# Redesigning an antibody against a DUF4428 protein

The target is a DUF4428 domain-containing protein from *Secundilactobacillus collinoides*, possibly just one domain of it: MAFCPIDRTRIGVLSFWKVKDGVICNTCGRKIGLIHGIDDAEEIARSYTVDELKELVSNHQQVSRKHAKVQYS

The starting antibody Fv, with heavy (H:) and light (L:) chains each numbered sequentially: VH: EVQLQQSGPELVKPGASVKISCKASGYTFTKNIMNWVKQSHGKNLEWIGLIYPDNGYTRYNQKFKGKATLTVDKSSRTAYMELLSLTSEDSAVYYCARVKRPGSGMDVWGAGTTVTVSS VL: DIQMTQTTSSLSASLGDRVTISCRASQDIDFNLHWYQQKPDGTVNLLIFYADFLQSGVPSRFSGSGSGTDYSLTISNLEQEDIATYFCQQIDDDLITFGGGTKLEIK

Predicted starting complex, target first:
């Protein structure tokens, strides 16, 4: 049983975000602009550390595609 | 194209068990999540559970624990659901449905497998 | 457990009409809601995900809206192919729940 490192809620198996160095709950993801099914959302999430995401949540900020450094291959 | 091909209809007696299959094609089977859904009386949809094909991890709706068992065969890209101790309440159409990522919608559904339990 | 209610079980409309199908959750589901179309032949299509995002390949006459406990699917400029039953579905950390469905018929 895992707990979200940001808000300490339990992380279920049906909805969550894998990030660079951990897992966060869906609620924290939505607060910072992560929406399942939107283009490249999982790639963006994996480019952030838990500590970076804590700061975004605390500051009411959104994730950025530029942070992911997404390149076409 | 992504397709889920389900096994054909089943007519079974009360007390028996049945195992239905869902063969996936057109996508990487082990990178997505397989869900199963029951439709009763042509209307009511109930989520049964899911399985992660890469490691066999399962999660069940509490209502279906002990009734349904989900498995996969990675080499044949096939998901299975076994229903135990069948009663008339188990008569329904059963769908498999793919989910690409945790929390996203069921974007591909099989055509359904009709299970009829009768004496 | 979260209950999803579609109080209208069937709905009749004319071609070209605008129809709205409602879905209510027993508690706040924070946009974790999807809409499905089941055609008379049993074929199921995902229409709208996460309350208001249109699934690829779905006509733009379909849209979703709502927040909290109250969500809606709107079909503009109704067409014959829209004869179907429409289901809402929520997902939380532990359970997936469907609404009872709204059957749409064309007069």
């Amino acid at each position: 049983m895992a707990f979200c490192p940001i808000d300490r809620t339990r992380i279920g198996v049906l909805s969550f975000w894998k990030v660079k160095d951990g897992v966060i709950c869906n609620t924290c993801g939505r607060k910072i602009g992560l929406i399942h099914g939107i283009d490249d959302a999982e790639e963006i999430a994996r480019s952030y550390t838990v500590d970076e995401l804590k700061e975004l949540v605390s500051n009411h900020q959104q994730v950025s595609r530029k942070h992911a450094k997404v390149q076409y291959s | 194209e992504v397709q889920l091909q389900q096994s054909g209809p089943e007519l079974v007696k009360p007390g028996a068990s049945v195992k239905i299959s869902c063969k996936a094609s057109g996508y990487t089977f082990t990178k997505n999540i397989m869900n199963w859904v029951k439709q009763s009386h042509g209307k009511n949809l109930e989520w049964i559970g899911l399985i992660y094909p890469d490691n066999g991890y399962t999660r069940y709706n509490q209502k279906f624990k002990g009734k349904a068992t989900l498995t996969v065969d990675k080499s044949s890209r096939t998901a299975y659901m076994e229903l135990l101790s069948l009663t008339s309440e188990d008569s329904a159409v059963y769908y498999c449905a793919r989910v690409k990522r945790p929390g996203s919608g069921m974007d591909v559904w099989g055509a359904g497998t009709t299970v009829t339990v009768s004496s | 457990d979260i209950q999803m209610t579609q109080t209208t079980s069937s709905l009749s409309a004319s071609l070209g009409d605008r129809v709205t199908i409602s879905c209510r959750a027993s508690q706040d589901i924070d946009f974790n809601l999807h809409w499905y179309q089941q055609k008379p032949d049993g074929t199921v299509n995902l229409l709208i995900f996460y309350a208001d995002f249109l699934q690829s390949g779905v006509p733009s006459r379909f849209s979703g809206s709502g927040s909290g406990t109250d969500y809606s699917l709107t079909i503009s400029n109704l067409e014959q192919e829209d004869i179907a039953t429409y289901f809402c579905q929520q997902i939380d950390d532990d359970l997936i729940t469907f609404g009872g469905g709204t059957k749409l018929e064309i007069k």

Nothing here is measured in a lab: every structure and every effect on binding is a computational prediction.

## 1. L:Phe31Asp

This substitution trades an aromatic ring in CDR-L1 for a small acidic group. The starting antibody has no reliable placement on the target, so what the ring touches is unknown. The effect on predicted binding? It suffers.

The variant's placement is just as uncertain, leaving no contacts to explain the loss. The starting sequence remains the working design.

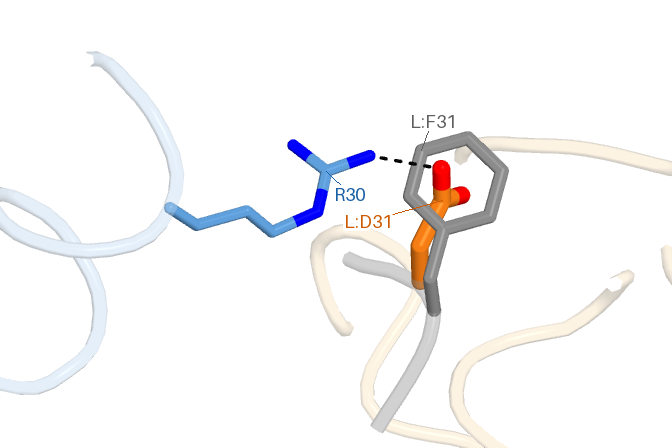
L:Phe31Asp near target Arg30, with the old side chain in gray, the new one in orange and the target in blue. Here and below, any dashes link polar atoms that lie close in one sampled model; the text goes by what most predictions agree on, which may be fewer bonds.

## 2. H:Gly103Ser

A CDR-H3 glycine, its partners unknown, gains a small polar side chain. What happens to binding when the antibody carries H:Gly103Ser? It is predicted to deteriorate.

There is still no trustworthy pose. Glycine fits tight spaces and unusual backbone angles, which the loop may need, and it stays.

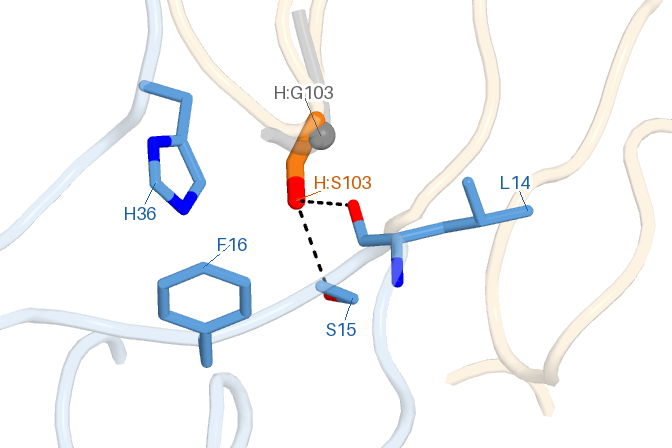
H:Gly103Ser with target Leu14, Ser15, Phe16 and His36.

## 3. L:Asp94Ser

This step removes a negative charge from CDR-L3, where no contacts can be assigned. Would the antibody bind better or worse after L:Asp94Ser? Worse, according to the prediction.

The acid might complement a positive charge on the target, but with neither version convincingly docked, that is a guess. The aspartate is kept.

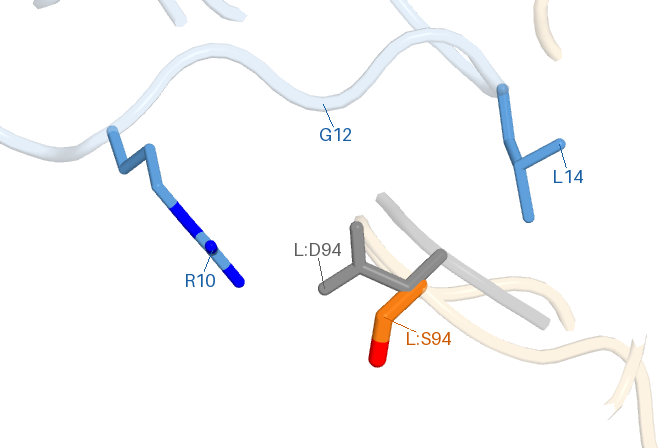
L:Asp94Ser with target Arg10, Gly12 and Leu14.

## 4. H:Gly103Tyr, L:Phe31Ile, L:Leu95Gly and L:Ile96Ala

CDR-H3 gains a bulky ring while hydrophobic residues in CDR-L1 and CDR-L3 shrink. None of the old residues has known partners. Is this a gain-of-affinity combination? No, it reduces predicted affinity.

The pose remains unresolved. Both replacements of H:Gly103 accompany a loss, though here any of the substitutions could be responsible. All are dropped.

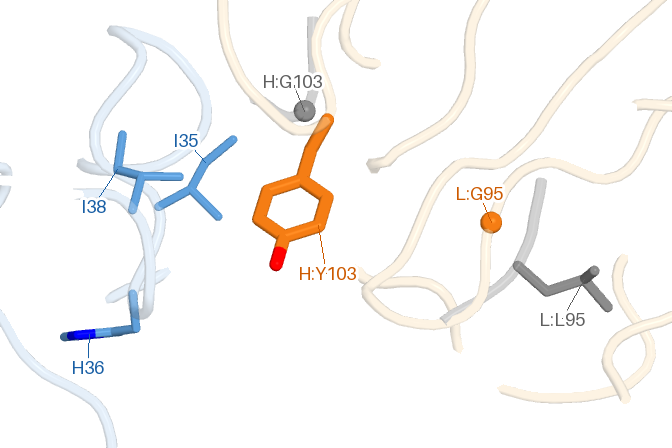
H:Gly103Tyr and L:Leu95Gly, with the old binder laid onto the new pose, near target Ile35, His36 and Ile38.

## 5. H:Arg59Val

A long, positively charged CDR-H2 residue, again without assignable contacts, becomes short and hydrophobic. What happens to affinity when H:Arg59Val is introduced? Predicted affinity rises.

The antibody now takes a credible pose, with H:Val59 resting against target Val13 and Leu14. Valine plausibly suits this greasy stretch of loop better than arginine, whose charge is costly to bury. This variant becomes the working design.

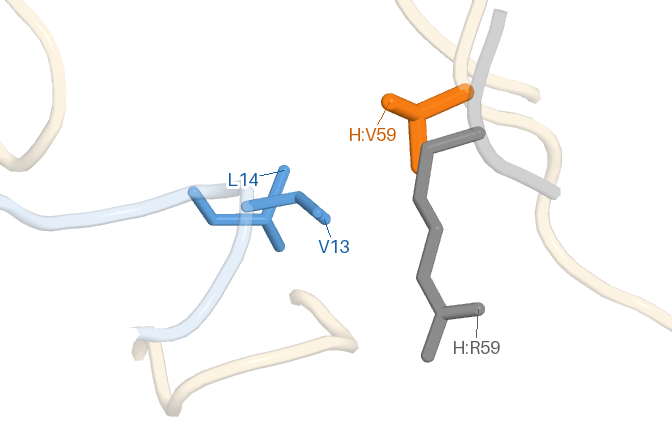
H:Arg59Val with target Val13 and Leu14.

## 6. L:Tyr50Phe

In CDR-L2, L:Tyr50 lies against target Arg30 and Ile35. What is removing its hydroxyl likely to do to binding? Likely nothing, as the prediction is about level.

Phenylalanine keeps Ile35 and exchanges Arg30 for His36. Nearby, H:Arg101 takes over target His36 and Gly37 from L:Phe49. Contacts seem to be redistributed without net benefit, and the working design keeps tyrosine.

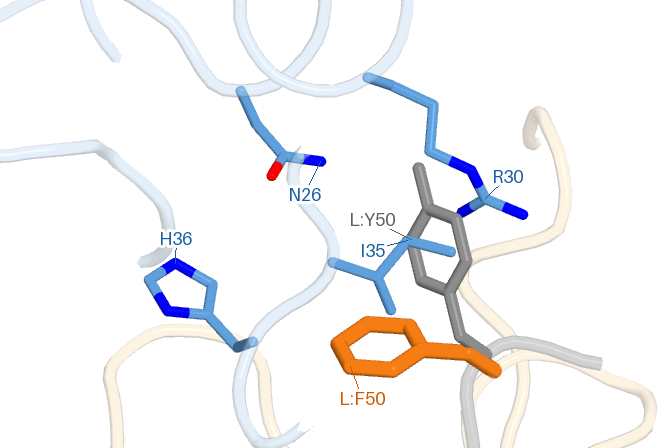
L:Tyr50Phe with target Asn26, Arg30, Ile35 and His36.

## 7. H:Arg101Lys, L:Asp30Ser, L:Phe49Lys and L:Asp92Lys

H:Arg101 forms a salt bridge with target Glu42, and the framework residue L:Phe49 covers target His36, Gly37 and Ile38. L:Asp30 and L:Asp92 only graze target Arg30 and Leu14, respectively. What does this set do to predicted binding? It impairs it.

The antibody no longer has a dependable pose. Putting lysine on a largely nonpolar patch could be the cause, as could the overall shift toward positive charge, but the effects cannot be separated. None of the set is kept.

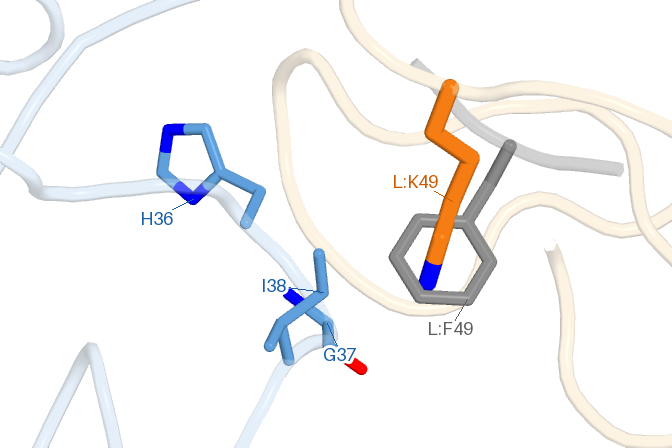
L:Phe49Lys with target His36, Gly37 and Ile38.

## 8. H:Arg101Phe

Here H:Arg101 changes alone, to a residue that cannot keep its salt bridge with target Glu42. What happens to binding when CDR-H3 carries this phenylalanine? It is predicted to improve.

The ring still leans on Glu42 and also reaches target His36 and Gly37, which L:Phe49 gives up. L:Phe31 loses its contact with target Arg30. An exposed salt bridge often contributes little because water competes for both charges, so a broad ring may be worth more here. H:Phe101 joins the working design.

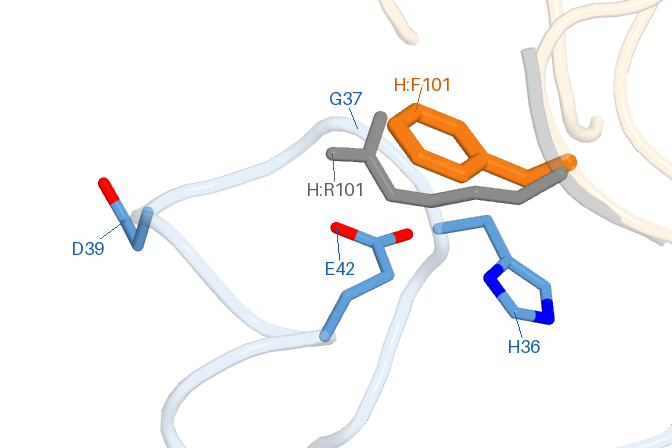
H:Arg101Phe with target His36, Gly37, Asp39 and Glu42.

## 9. H:Phe101Val, L:Asn32Val, L:Phe53Tyr and L:Asp92Ser

H:Phe101 contacts target His36, Gly37 and Glu42, while L:Asn32 hydrogen-bonds to target Asn26 and Arg30. L:Phe53 sits on target Ile35 and Ile38, and L:Asp92 brushes Leu14. Would the antibody bind better or worse with all four replaced? Worse, the prediction suggests.

H:Val101 misses Gly37, and L:Val32 loses the hydrogen bonds, merely skimming Asn26. The other two positions keep their partners. Elsewhere, H:Ser104, L:Phe31 and L:Phe49 pick up target His36, Arg30 and Gly37, respectively. These gains may fail to offset the lost polar bonds or the smaller side chain at H:101. The working design is unchanged.

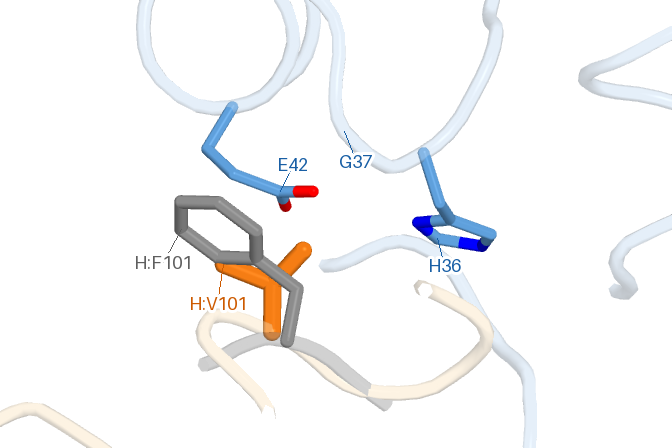
H:Phe101Val with target His36, Gly37 and Glu42.

## 10. L:Asp30Glu

L:Asp30 now makes a backbone hydrogen bond with target Arg30. Glutamate carries the same charge on a longer arm. Is this a gain-of-affinity substitution? No, predicted affinity is essentially unchanged.

The hydrogen bond disappears, leaving only a glancing contact with target Thr27. The position appears to tolerate either acid, and aspartate stays.

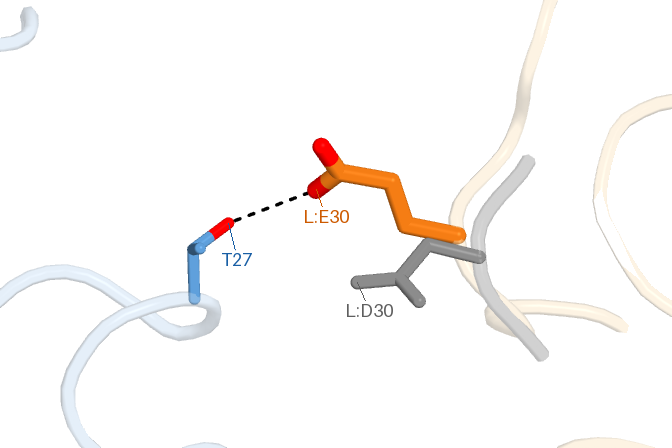
L:Asp30Glu with target Thr27.

## 11. H:Tyr52Arg

H:Tyr52 in CDR-H2 is just within reach of target Val13 and Phe16. What happens to affinity when arginine takes its place? Computed affinity falls.

Arginine retains only a faint contact with Phe16. Its charge may be unwelcome beside these hydrophobic residues, or tyrosine may supply something its sparse contacts do not reveal. The substitution is discarded.

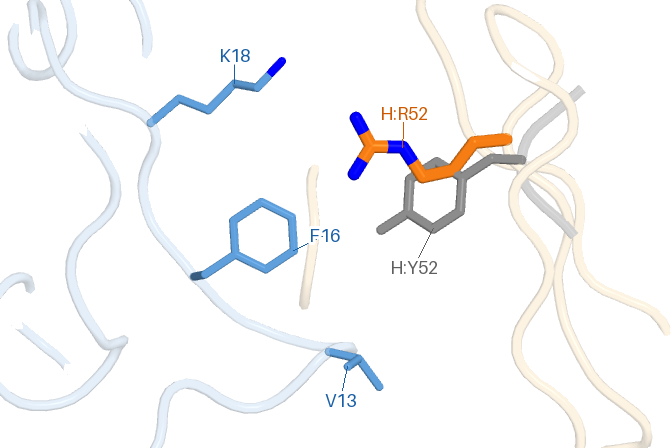
H:Tyr52Arg with target Val13, Phe16 and Lys18.

## 12. L:Asn32Asp, L:Phe49Ile, L:Phe53Tyr and L:Ile96Thr

L:Asn32 hydrogen-bonds to target Asn26 and Arg30. L:Phe49 meets target Ile38, L:Phe53 meets Ile35 and Ile38, and L:Ile96 scarcely reaches Leu14. What is this combination likely to do to binding? It is expected to enhance it.

L:Asp32 keeps the bond to Asn26 and forms a salt bridge with Arg30. L:Ile49 and L:Tyr53 preserve their predecessors' contacts, while L:Thr96 settles against Leu14 as H:Leu50 and H:Val59 lose it.

The charge pairing or the closer fit in CDR-L3 could help, but no substitution can be credited alone. L:Phe53Tyr also appears in the losing set of step 9, which shows how little a group says about one member. All four enter the working design.

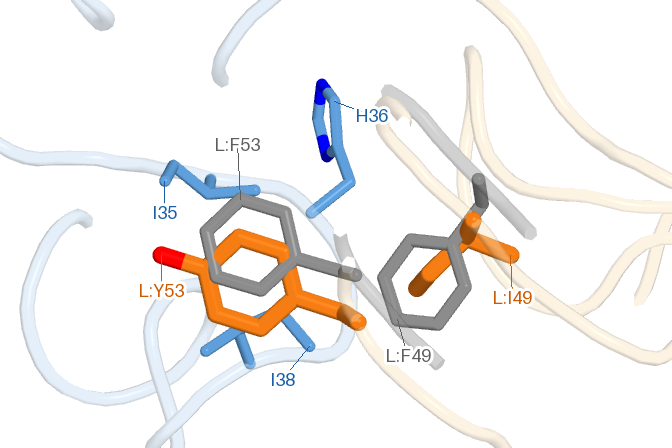
L:Phe53Tyr and L:Phe49Ile with target Ile35, His36 and Ile38.

## 13. H:Phe101Pro

H:Phe101 still lies against target His36, Gly37 and Glu42. A proline here, and predicted binding? It weakens.

Proline touches the same residues, and H:Leu50 even regains target Leu14, so the contacts do not explain the result. Proline offers less surface and restricts the backbone, either of which might matter. Phenylalanine stays.

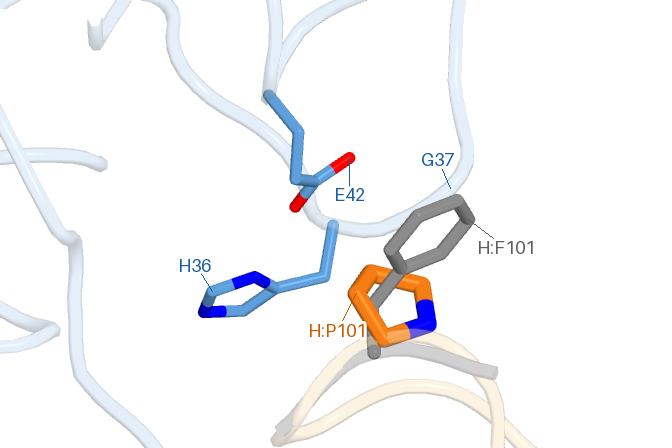
H:Phe101Pro with target His36, Gly37 and Glu42.

## 14. H:Gly105Ala

H:Gly105 in CDR-H3 has no consistent contact with the target. What happens to binding when it gains a methyl group? Modelled binding improves.

Alanine makes no lasting contact either, but the interface shifts. H:Leu50 gains target Leu14, L:Ile49 gains Gly37, and L:Tyr50 hydrogen-bonds to Arg30. Meanwhile H:Phe101 leaves His36 and Gly37, and L:Asp32 loses its salt bridge with Arg30. The benefit is presumably indirect, perhaps from a stiffer or repositioned loop. H:Ala105 is carried forward.

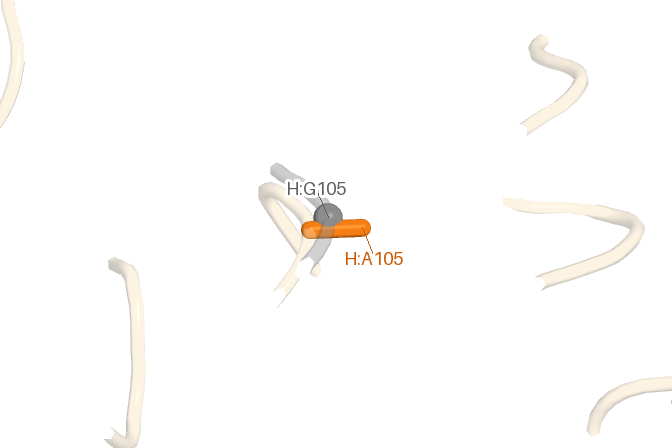
H:Gly105Ala, with no target residue close enough to draw.

## 15. H:Tyr52Phe

This substitution removes just the hydroxyl from H:Tyr52, which lightly brushes target Val13 and Phe16. Would the antibody bind better or worse? Far worse, by prediction.

Phenylalanine has no stable target contact. Across the interface, L:Ile49 loses target Gly37, and L:Tyr50 loses Ile38 and its hydrogen bond to Arg30 while gaining His36. The L:Asp32 salt bridge with Arg30 returns, so that bridge alone is a poor guide to the outcome.

The faint local contacts do not explain so large a drop. Since arginine also loses here, tyrosine's ring and hydroxyl together may help set the loop's shape or the docking angle. Tyrosine stays.

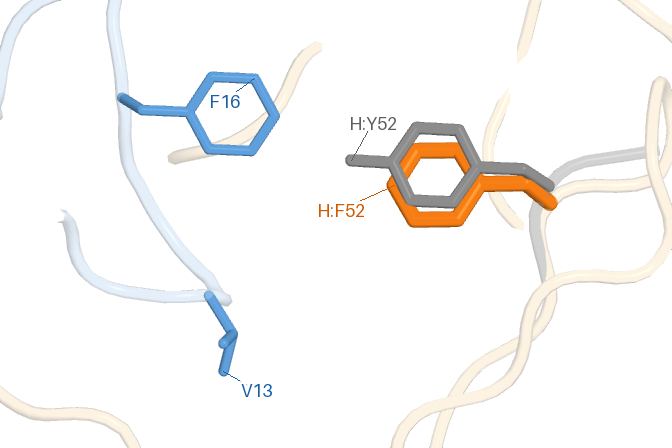
H:Tyr52Phe with target Val13 and Phe16.

## The resulting design

The best design is the working design from step 14, carrying H:Arg59Val, H:Arg101Phe, H:Gly105Ala, L:Asn32Asp, L:Phe49Ile, L:Phe53Tyr and L:Ile96Thr. Its predicted binding is far better than that of the start, although confidence in the modelled interface is only moderate.

Its sequence: VH: EVQLQQSGPELVKPGASVKISCKASGYTFTKNIMNWVKQSHGKNLEWIGLIYPDNGYTVYNQKFKGKATLTVDKSSRTAYMELLSLTSEDSAVYYCARVKFPGSAMDVWGAGTTVTVSS VL: DIQMTQTTSSLSASLGDRVTISCRASQDIDFDLHWYQQKPDGTVNLLIIYADYLQSGVPSRFSGSGSGTDYSLTISNLEQEDIATYFCQQIDDDLTTFGGGTKLEIK

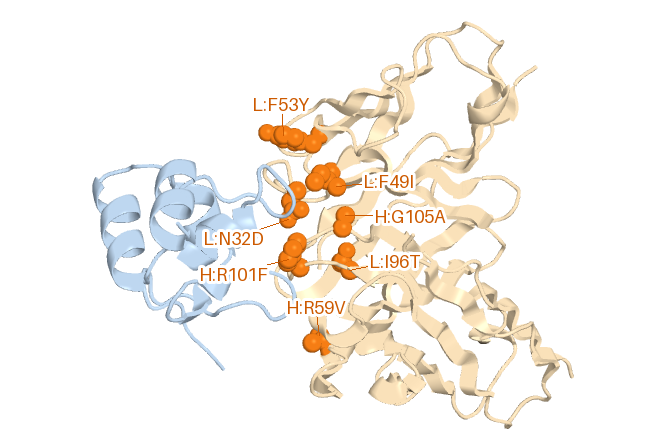
The whole final complex, with the target in pale blue, the binder in pale orange and side chains that differ from the start as orange spheres.

## What this target wants from a binder

The predictions favor uncharged, mostly hydrophobic side chains around target Val13 and Leu14. H:Val59 covers Val13, while H:Trp47, H:Leu50, L:Ile91 and L:Thr96 surround Leu14. H:Gly103 and L:Asp93 hold this loop through backbone-to-backbone hydrogen bonds, and H:Pro102 links target Phe16 and His36.

The target loop from Ile35 to Ile38 likewise suits nonpolar and aromatic partners: L:Ile49, L:Tyr50 and L:Tyr53. At H:101, phenylalanine is preferred to arginine or proline, even beside target Glu42. Acids fit by the target's arginines, with L:Asp94 pairing with Arg10 and L:Asp30 with Arg30.

The predictions also favor tyrosine at H:52 and alanine at H:105, despite little or no direct contact. They argue against replacing H:Gly103, removing the acid at L:94, placing aspartate at L:31, or using arginine at H:52 or H:59, beside the target's hydrophobic loop.